The target is a bacterial deaminase. The site addressed by this 64-residue minibinder is a patch of surface loops.

Target sequence: MTLTQILTDRAPRPMGPYSQAVRLGDMIFVSGQLPLDERGNLIGSGDIRIQTKAVLENLGTILKEAGSSLEKVAKTTVFLANLDDFVAMNEVYAHMFSSPYPARSTVEVSRFPGHILIEIDCIALA

Starting binder: SERDYKDLTEDDMKKIIELFEGMDSPDPNDFYDLMDAAEEISKELGKPWLQVGLFLVHKYLLGQ

Computed backbone of the complex, before any changes:
Amino acid sequence: MTLTQILTDRAPRPMGPYSQAVRLGDMIFVSGQLPLDERGNLIGSGDIRIQTKAVLENLGTILKEAGSSLEKVAKTTVFLANLDDFVAMNEVYAHMFSSPYPARSTVEVSRFPGHILIEIDCIALA
Amino acid sequence: SERDYKDLTEDDMKKIIELFEGMDSPDPNDFYDLMDAAEEISKELGKPWLQVGLFLVHKYLLGQ
Repeated sequence: MTLTQILTDRAPRPMGPYSQAVRLGDMIFVSGQLPLDERGNLIGSGDIRIQTKAVLENLGTILKEAGSSLEKVAKTTVFLANLDDFVAMNEVYAHMFSSPYPARSTVEVSRFPGHILIEIDCIALA
Repeated sequence: SERDYKDLTEDDMKKIIELFEGMDSPDPNDFYDLMDAAEEISKELGKPWLQVGLFLVHKYLLGQ
């Protein structure tokens, strides 16, 4: 069983020595997504609801390249600049998934660059 | 790498340097200051924030 790289130009390119996503067997591991378009323009500067949607759409785009979808996500990790955004983030997040919801961790981080408020990674079935 | 800022022309890069060096506050040795400055510069030039930011990081932090 070997790692296969997943890469699409429809989501932000990797900014360093990592893959956009990798497939290992029946599992897809997607790198943390920021609220950027495919060119690296910031989407929804300072707006947690717009940024949450943009991040989840980036995850969906990458999963689609892999033959998967948000419906097959088993685990997410949500990184917030400020936990005060939890309720607003959660409102958008709830509309992007359906039961059974992915397992989830939500944590506050020390800092994101610029006006980024949120990052989300995921693990999904292929 | 230069792929990280493919939508920036050489003229854009000169403008980015001029704008950055005209700012009083940013510490060119601080990653976060460079990325914050990039947000202002990207709005001024209509260029992608991430590409402007990575150009500044490569120029000032990595000596490229």

Every structure and binding outcome here is computed, and none is measured.

At the start, Phe31, Tyr32 and Met35 in the binder's second helix gather around target Pro113. Further along, Asp36 hydrogen-bonds to the backbone of target Gly114, and Glu39 to target Ser45 and His115. The binder's loop residue Pro48 and third-helix residues Trp49, Leu50 and Gln51 complete the interface.

## Step 1: positions 32 and 50

Does Tyr32 to Glu with Leu50 to Tyr bind better or worse than the starting design?

Result: Worse; predicted binding drops, and no reliable complex emerges. Tyr32 lies against target Arg111, Phe112 and Pro113, and Leu50 against target Met15 and Gly40. Either added charge or added bulk could disturb this packing.

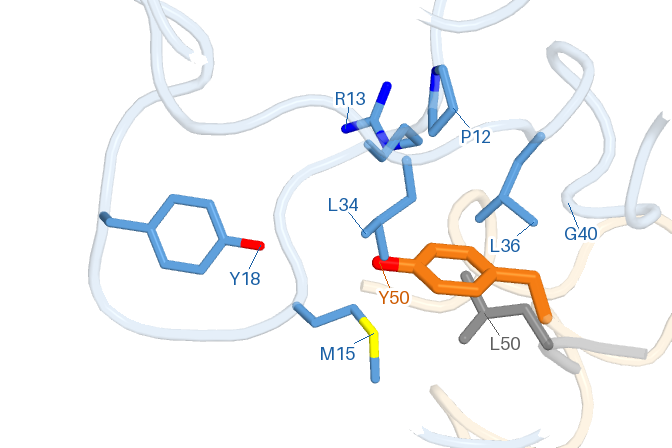
Leu50 to Tyr, with the old side chain gray, the new one orange, and target residues including Met15 and Gly40 blue. Only one of the repeated predictions is pictured each time, with dashes for its possible hydrogen bonds; the text follows the consensus of the predictions, so the two can differ.

## Step 2: positions 35, 39 and 48

Do Met35 to Gln, Glu39 to Asn and Pro48 to Ile improve binding, or are they a liability?

Result: They are a large predicted liability. The binder cannot be placed with confidence, so it is unclear which old contacts, such as those with target Pro113, His115 or Arg39, are missed most.

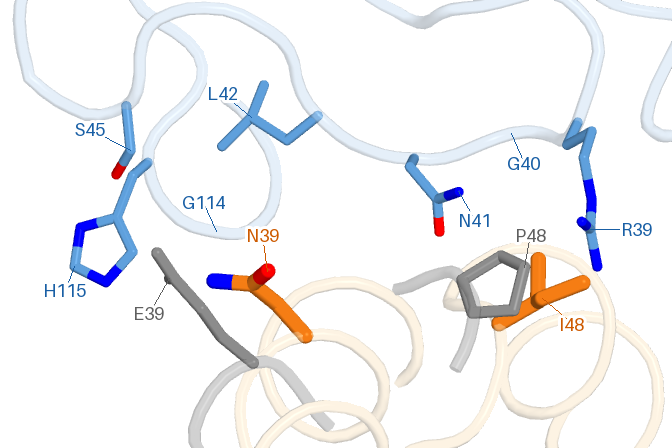
Glu39 to Asn and Pro48 to Ile, with target Arg39, Ser45 and His115.

## Step 3: position 7

Is the Asp7 to Trp variant going to bind worse?

Result: No, about equally in the prediction, so it is not kept. Trp rests against target Arg39, which Asp only grazes. Hydrogen bonds from binder Glu39 to target Ser45 and from binder Gln51 to target Arg39 disappear, perhaps offsetting the gain.

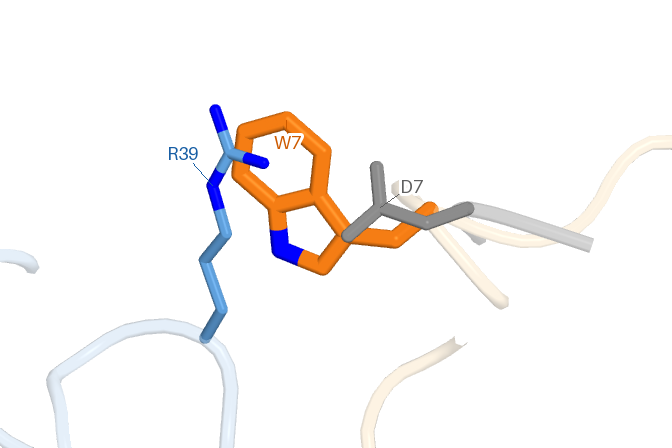
Asp7 to Trp beside target Arg39.

## Step 4: positions 36, 39 and 51

Should the combination of Asp36 to Leu, Glu39 to Ala and Gln51 to Asn be avoided?

Result: Yes, computed binding drops sharply, leaving no dependable structure. All three original residues hydrogen-bond to the target. Leu and Ala side chains cannot, and Asn has less reach than Gln, but their separate effects are unresolved.

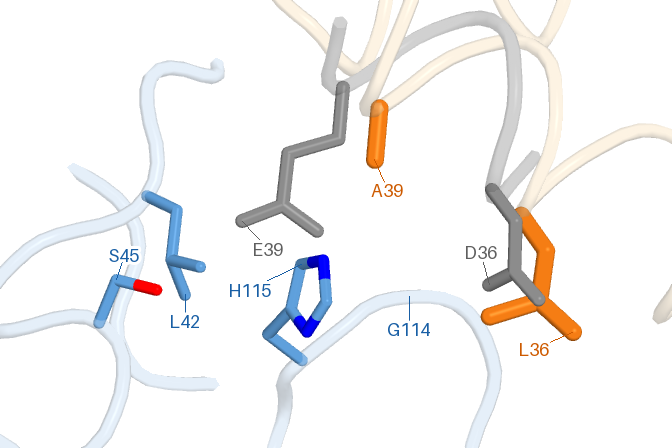
Glu39 to Ala and Asp36 to Leu, with target Ser45, Gly114 and His115.

## Step 5: positions 32, 36 and 48

Does a variant with Tyr32 to Phe, Asp36 to Leu and Pro48 to Leu bind better or worse than the running best?

Result: Much worse in the prediction, and its placement is uncertain. Proline restricts the backbone, so replacing it may loosen the loop touching target Arg39, though the other substitutions could contribute.

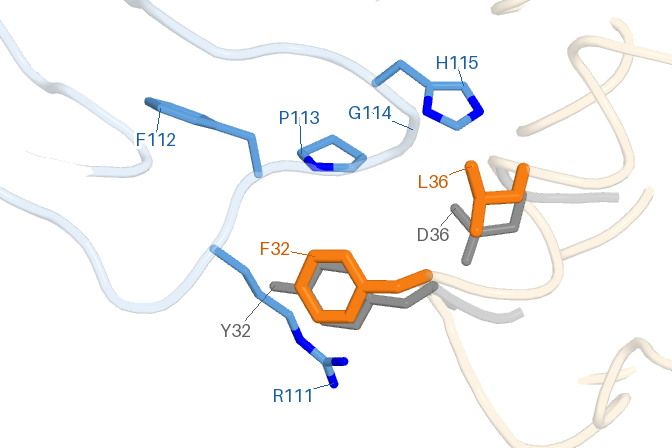
Tyr32 to Phe and Asp36 to Leu, with target Arg111 through His115.

## Step 6: positions 4, 48 and 50

Do Asp4 to Gln, Pro48 to Gln and Leu50 to Ser help or hurt?

Result: They greatly hurt predicted binding, and no convincing complex forms. Asp4 has no steady contact to lose, so the likelier cause is polar side chains replacing the packing of Pro48 and Leu50 against target Arg39 and Met15.

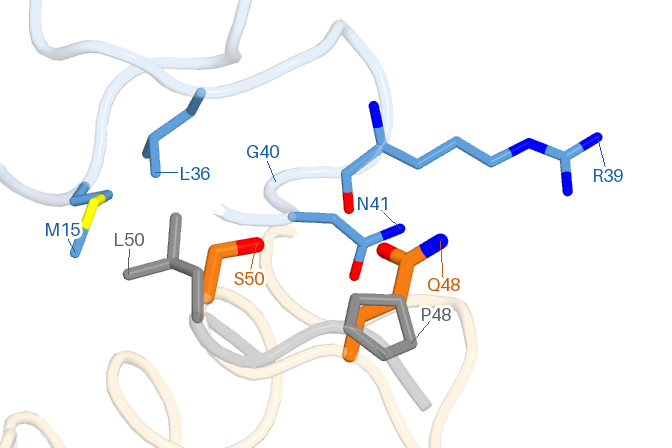
Pro48 to Gln and Leu50 to Ser, with target Met15, Arg39 and Gly40.

## Step 7: position 4

Is Asp4 to Gln alone going to weaken binding?

Result: No, modelled binding is about equal, and Asp4 stays. The position goes from no lasting contact to merely brushing target Met15. This points to positions 48 and 50 for the previous drop.

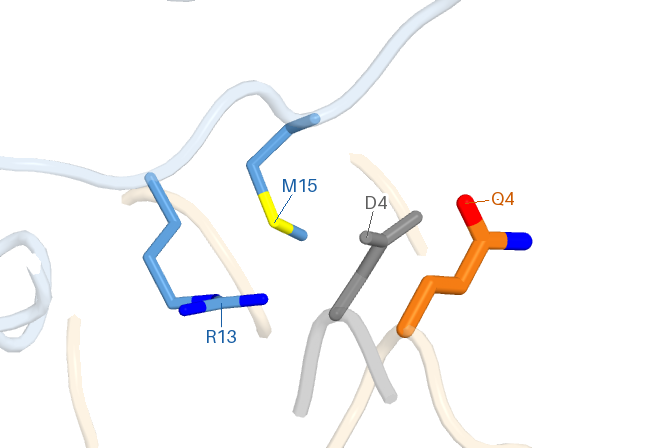
Asp4 to Gln, with target Arg13 and Met15.

## Step 8: positions 6, 39 and 51

Should Lys6 to Asp, Glu39 to Asp and Gln51 to Leu be avoided?

Result: Not necessarily; together they are predicted to be neutral. Position 6 stays clear of the target. Asp39 retains the hydrogen bond to target His115 but not Ser45, and Leu51 gives up the bond to target Arg39's backbone. Those lost bonds appear dispensable, although new packing by binder Pro48 and Trp49 may compensate. The starting design remains the running best.

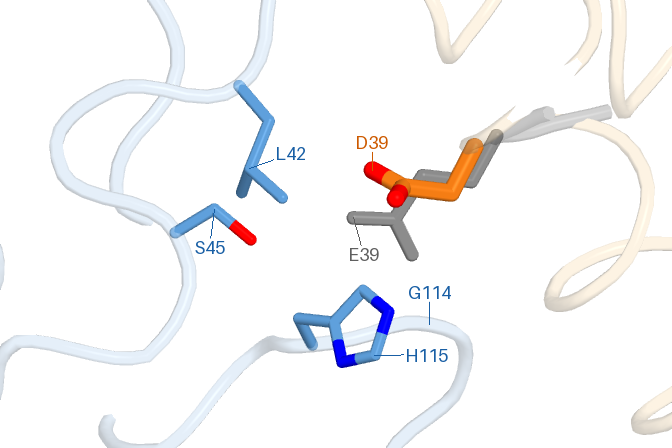
Glu39 to Asp, with target Ser45 and His115.

## Step 9: position 49

Does Trp49 to Phe bind better or worse than the running best?

Result: Far better; predicted binding improves, and Phe49 is carried forward. Trp touches target Leu36, Pro113 and Ile116, whereas Phe sits against target Leu36 and Leu42 and forms a backbone-to-backbone hydrogen bond with target Gly40. Binder Pro48 and Leu50 also gain packing, suggesting that the smaller ring lets this segment settle closer. One possible cost is that binder Arg3 approaches the likewise positive target Arg13.

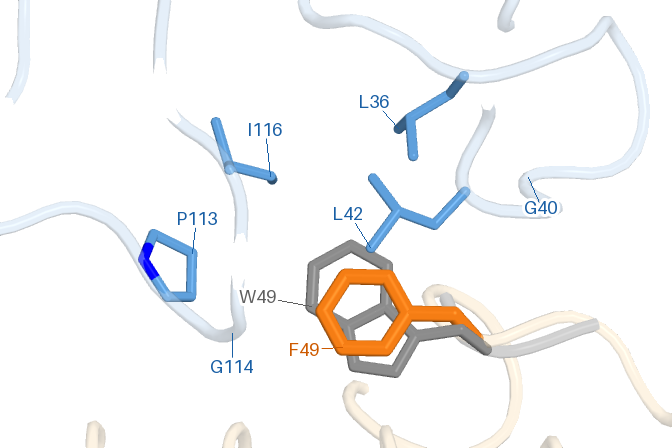
Trp49 to Phe, with target Leu36, Gly40, Leu42 and Ile116.

## Step 10: positions 6, 32 and 51

Do Lys6 to Pro, Tyr32 to Phe and Gln51 to Asp improve binding, or are they a liability?

Result: They improve computed binding, and all are kept. Phe32 preserves the tyrosine's contacts. Position 51 trades its hydrogen bond to target Arg39 for a salt bridge with target Arg13. That arginine also meets binder Pro6, Leu50 and the Asp4 backbone, and is no longer close to binder Arg3. Engaging it plausibly explains the gain, though no substitution is isolated.

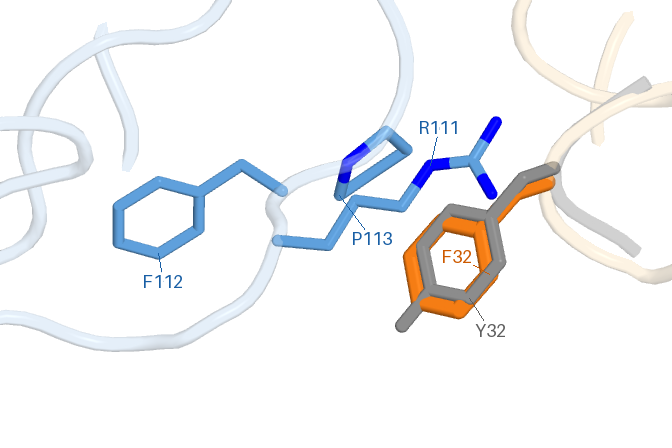
Tyr32 to Phe, with target Arg111, Phe112 and Pro113.

## Step 11: positions 7 and 36

Is Asp7 to Trp with Asp36 to Leu going to bind worse?

Result: No, it is predicted to bind better and becomes the running best. Before this step, Asp7 and Asp36 form salt bridges with target Arg39 and Arg111, respectively. Trp7 instead lies against target Arg39, while binder Leu36 packs against target Gly114 in place of a hydrogen bond. Burying nonpolar surface may outweigh the lost polar pairs. Both substitutions appear in earlier discarded variants, so context seems to matter.

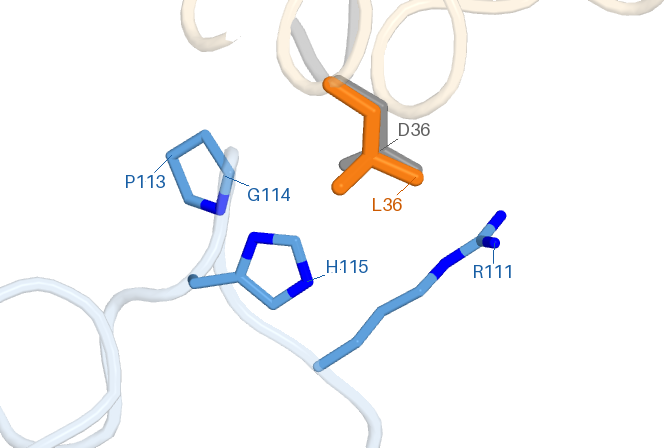
Asp36 to Leu, with target Arg111 and Gly114.

## Step 12: positions 31, 51 and 54

Should Phe31 to Tyr, Asp51 to Ala and Leu54 to Phe be avoided?

Result: Yes, as a set; modelled binding drops steeply. Tyr31 still touches target Pro113, and Phe54 firms up a glancing contact with target Met15. However, target Arg13 loses its salt bridge and its contacts with binder Asp4, Pro6 and Leu50, making removal of Asp51 the leading suspect.

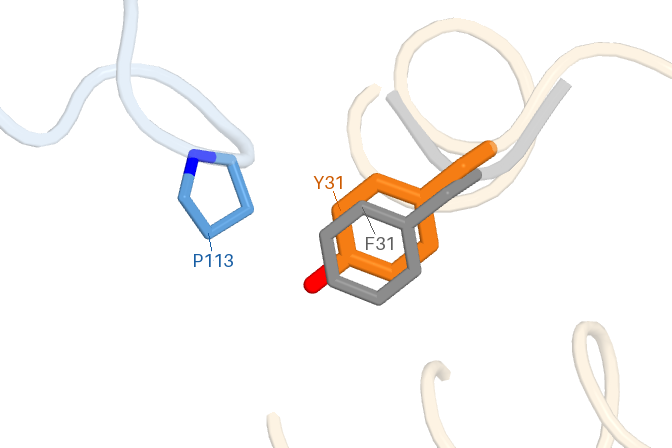
Phe31 to Tyr beside target Pro113.

## Step 13: positions 6, 32 and 50

Does a variant with Pro6 to Asp, Phe32 to Ile and Leu50 to Val bind better or worse?

Result: Far worse in the prediction, with no trustworthy placement. Pro6 and Leu50 both touch target Arg13, and Phe32 meets target Arg111 and Phe112. Ile and Val branch near the backbone, which may suit these helices and contacts less well.

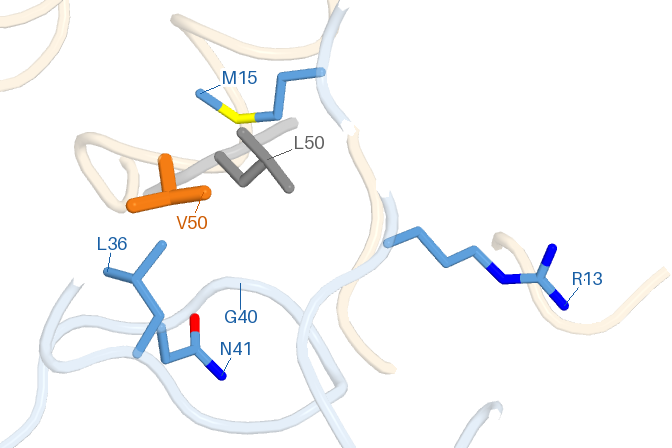
Leu50 to Val, with target Arg13, Met15 and Gly40.

## Step 14: positions 35 and 47

Is Met35 to Val with Lys47 to Arg an improvement or a liability?

Result: It is a large predicted liability. Position 35 still touches target Pro113, and position 47 still skims target Asn41. Binder Phe49 loses contact with target Gly114 while binder Phe32 gains target Pro113, but these small shifts do not explain the drop.

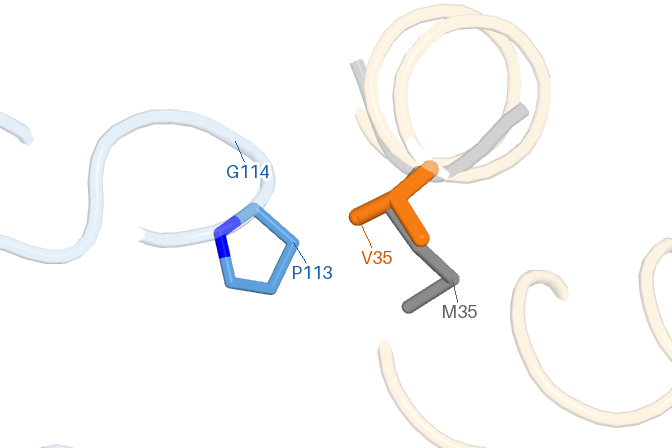
Met35 to Val, with target Pro113 and Gly114.

## Step 15: position 48

Is the Pro48 to Arg variant going to bind worse?

Result: Yes, far worse as computed, and no reliable complex remains. Pro48 nestles against target Arg39, Gly40 and Asn41. Arginine may fit poorly, but every replacement tried here, nonpolar or polar, accompanies a large drop, suggesting that proline's shape and rigidity matter.

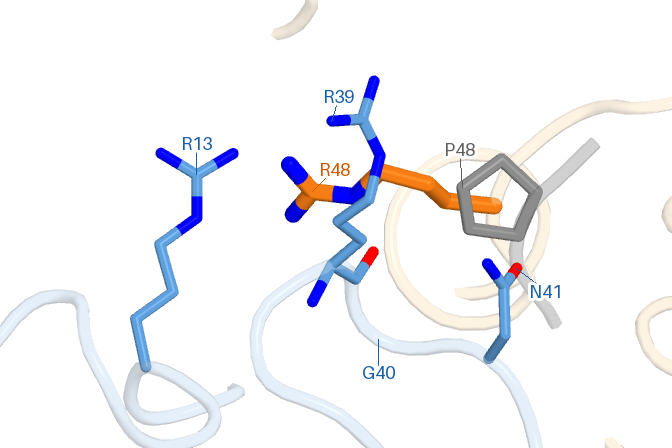
Pro48 to Arg, with target Arg39, Gly40 and Asn41.

## Step 16: positions 7, 36 and 48

Should the binder substitutions Trp7 to Phe, Leu36 to Pro and Pro48 to Leu be avoided?

Result: Yes, together they sharply lower predicted binding and leave the placement uncertain. Packing against target Arg39 and Gly114 is at stake. Adding proline may distort the helix, while removing it may slacken the loop.

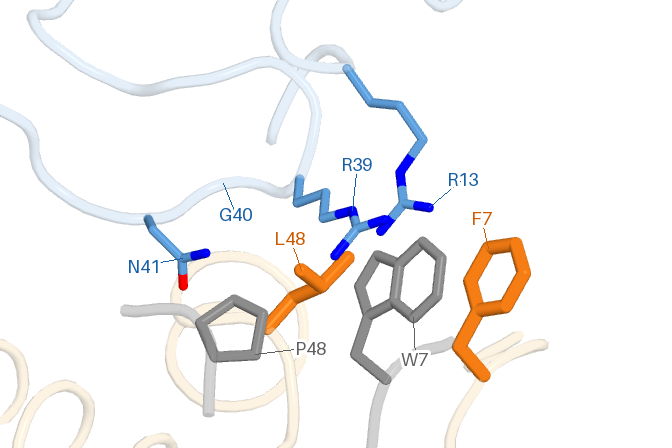
Pro48 to Leu and Trp7 to Phe, with target Arg13 and Arg39 through Asn41.

## What does this target want from a binder?

The overall best is the step 11 design, carrying Pro6, Trp7, Phe32, Leu36, Phe49 and Asp51. It is predicted to bind far better than the start, with a confidently modelled interface.

Final binder: SERDYPWLTEDDMKKIIELFEGMDSPDPNDFFDLMLAAEEISKELGKPFLDVGLFLVHKYLLGQ

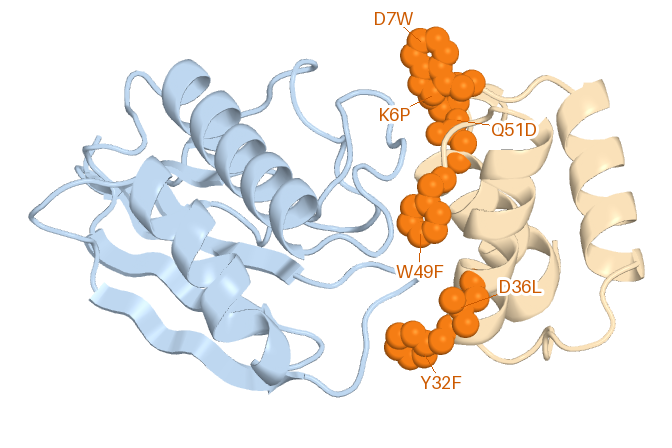
The final complex, with the target pale blue, the binder pale orange and side chains that differ from the start as orange spheres.

The predictions favor a binder core of rigid Pro48, Phe49 rather than the larger Trp, and aliphatic Leu50, with backbone hydrogen bonds to target Gly40. On evidence from combined substitutions, they also favor acidic Asp51 and compact Pro6 around target Arg13, and aromatic Trp7 against target Arg39. Along target Arg111 to His115, they favor the binder's nonpolar Phe31, Phe32, Met35 and Leu36, followed by an acid at position 39.

They argue most directly against replacing binder Pro48. They also disfavor the combinations that replace Leu50, remove the acid at 39 or 51, take the ring from 32, change Met35 or put proline at 36.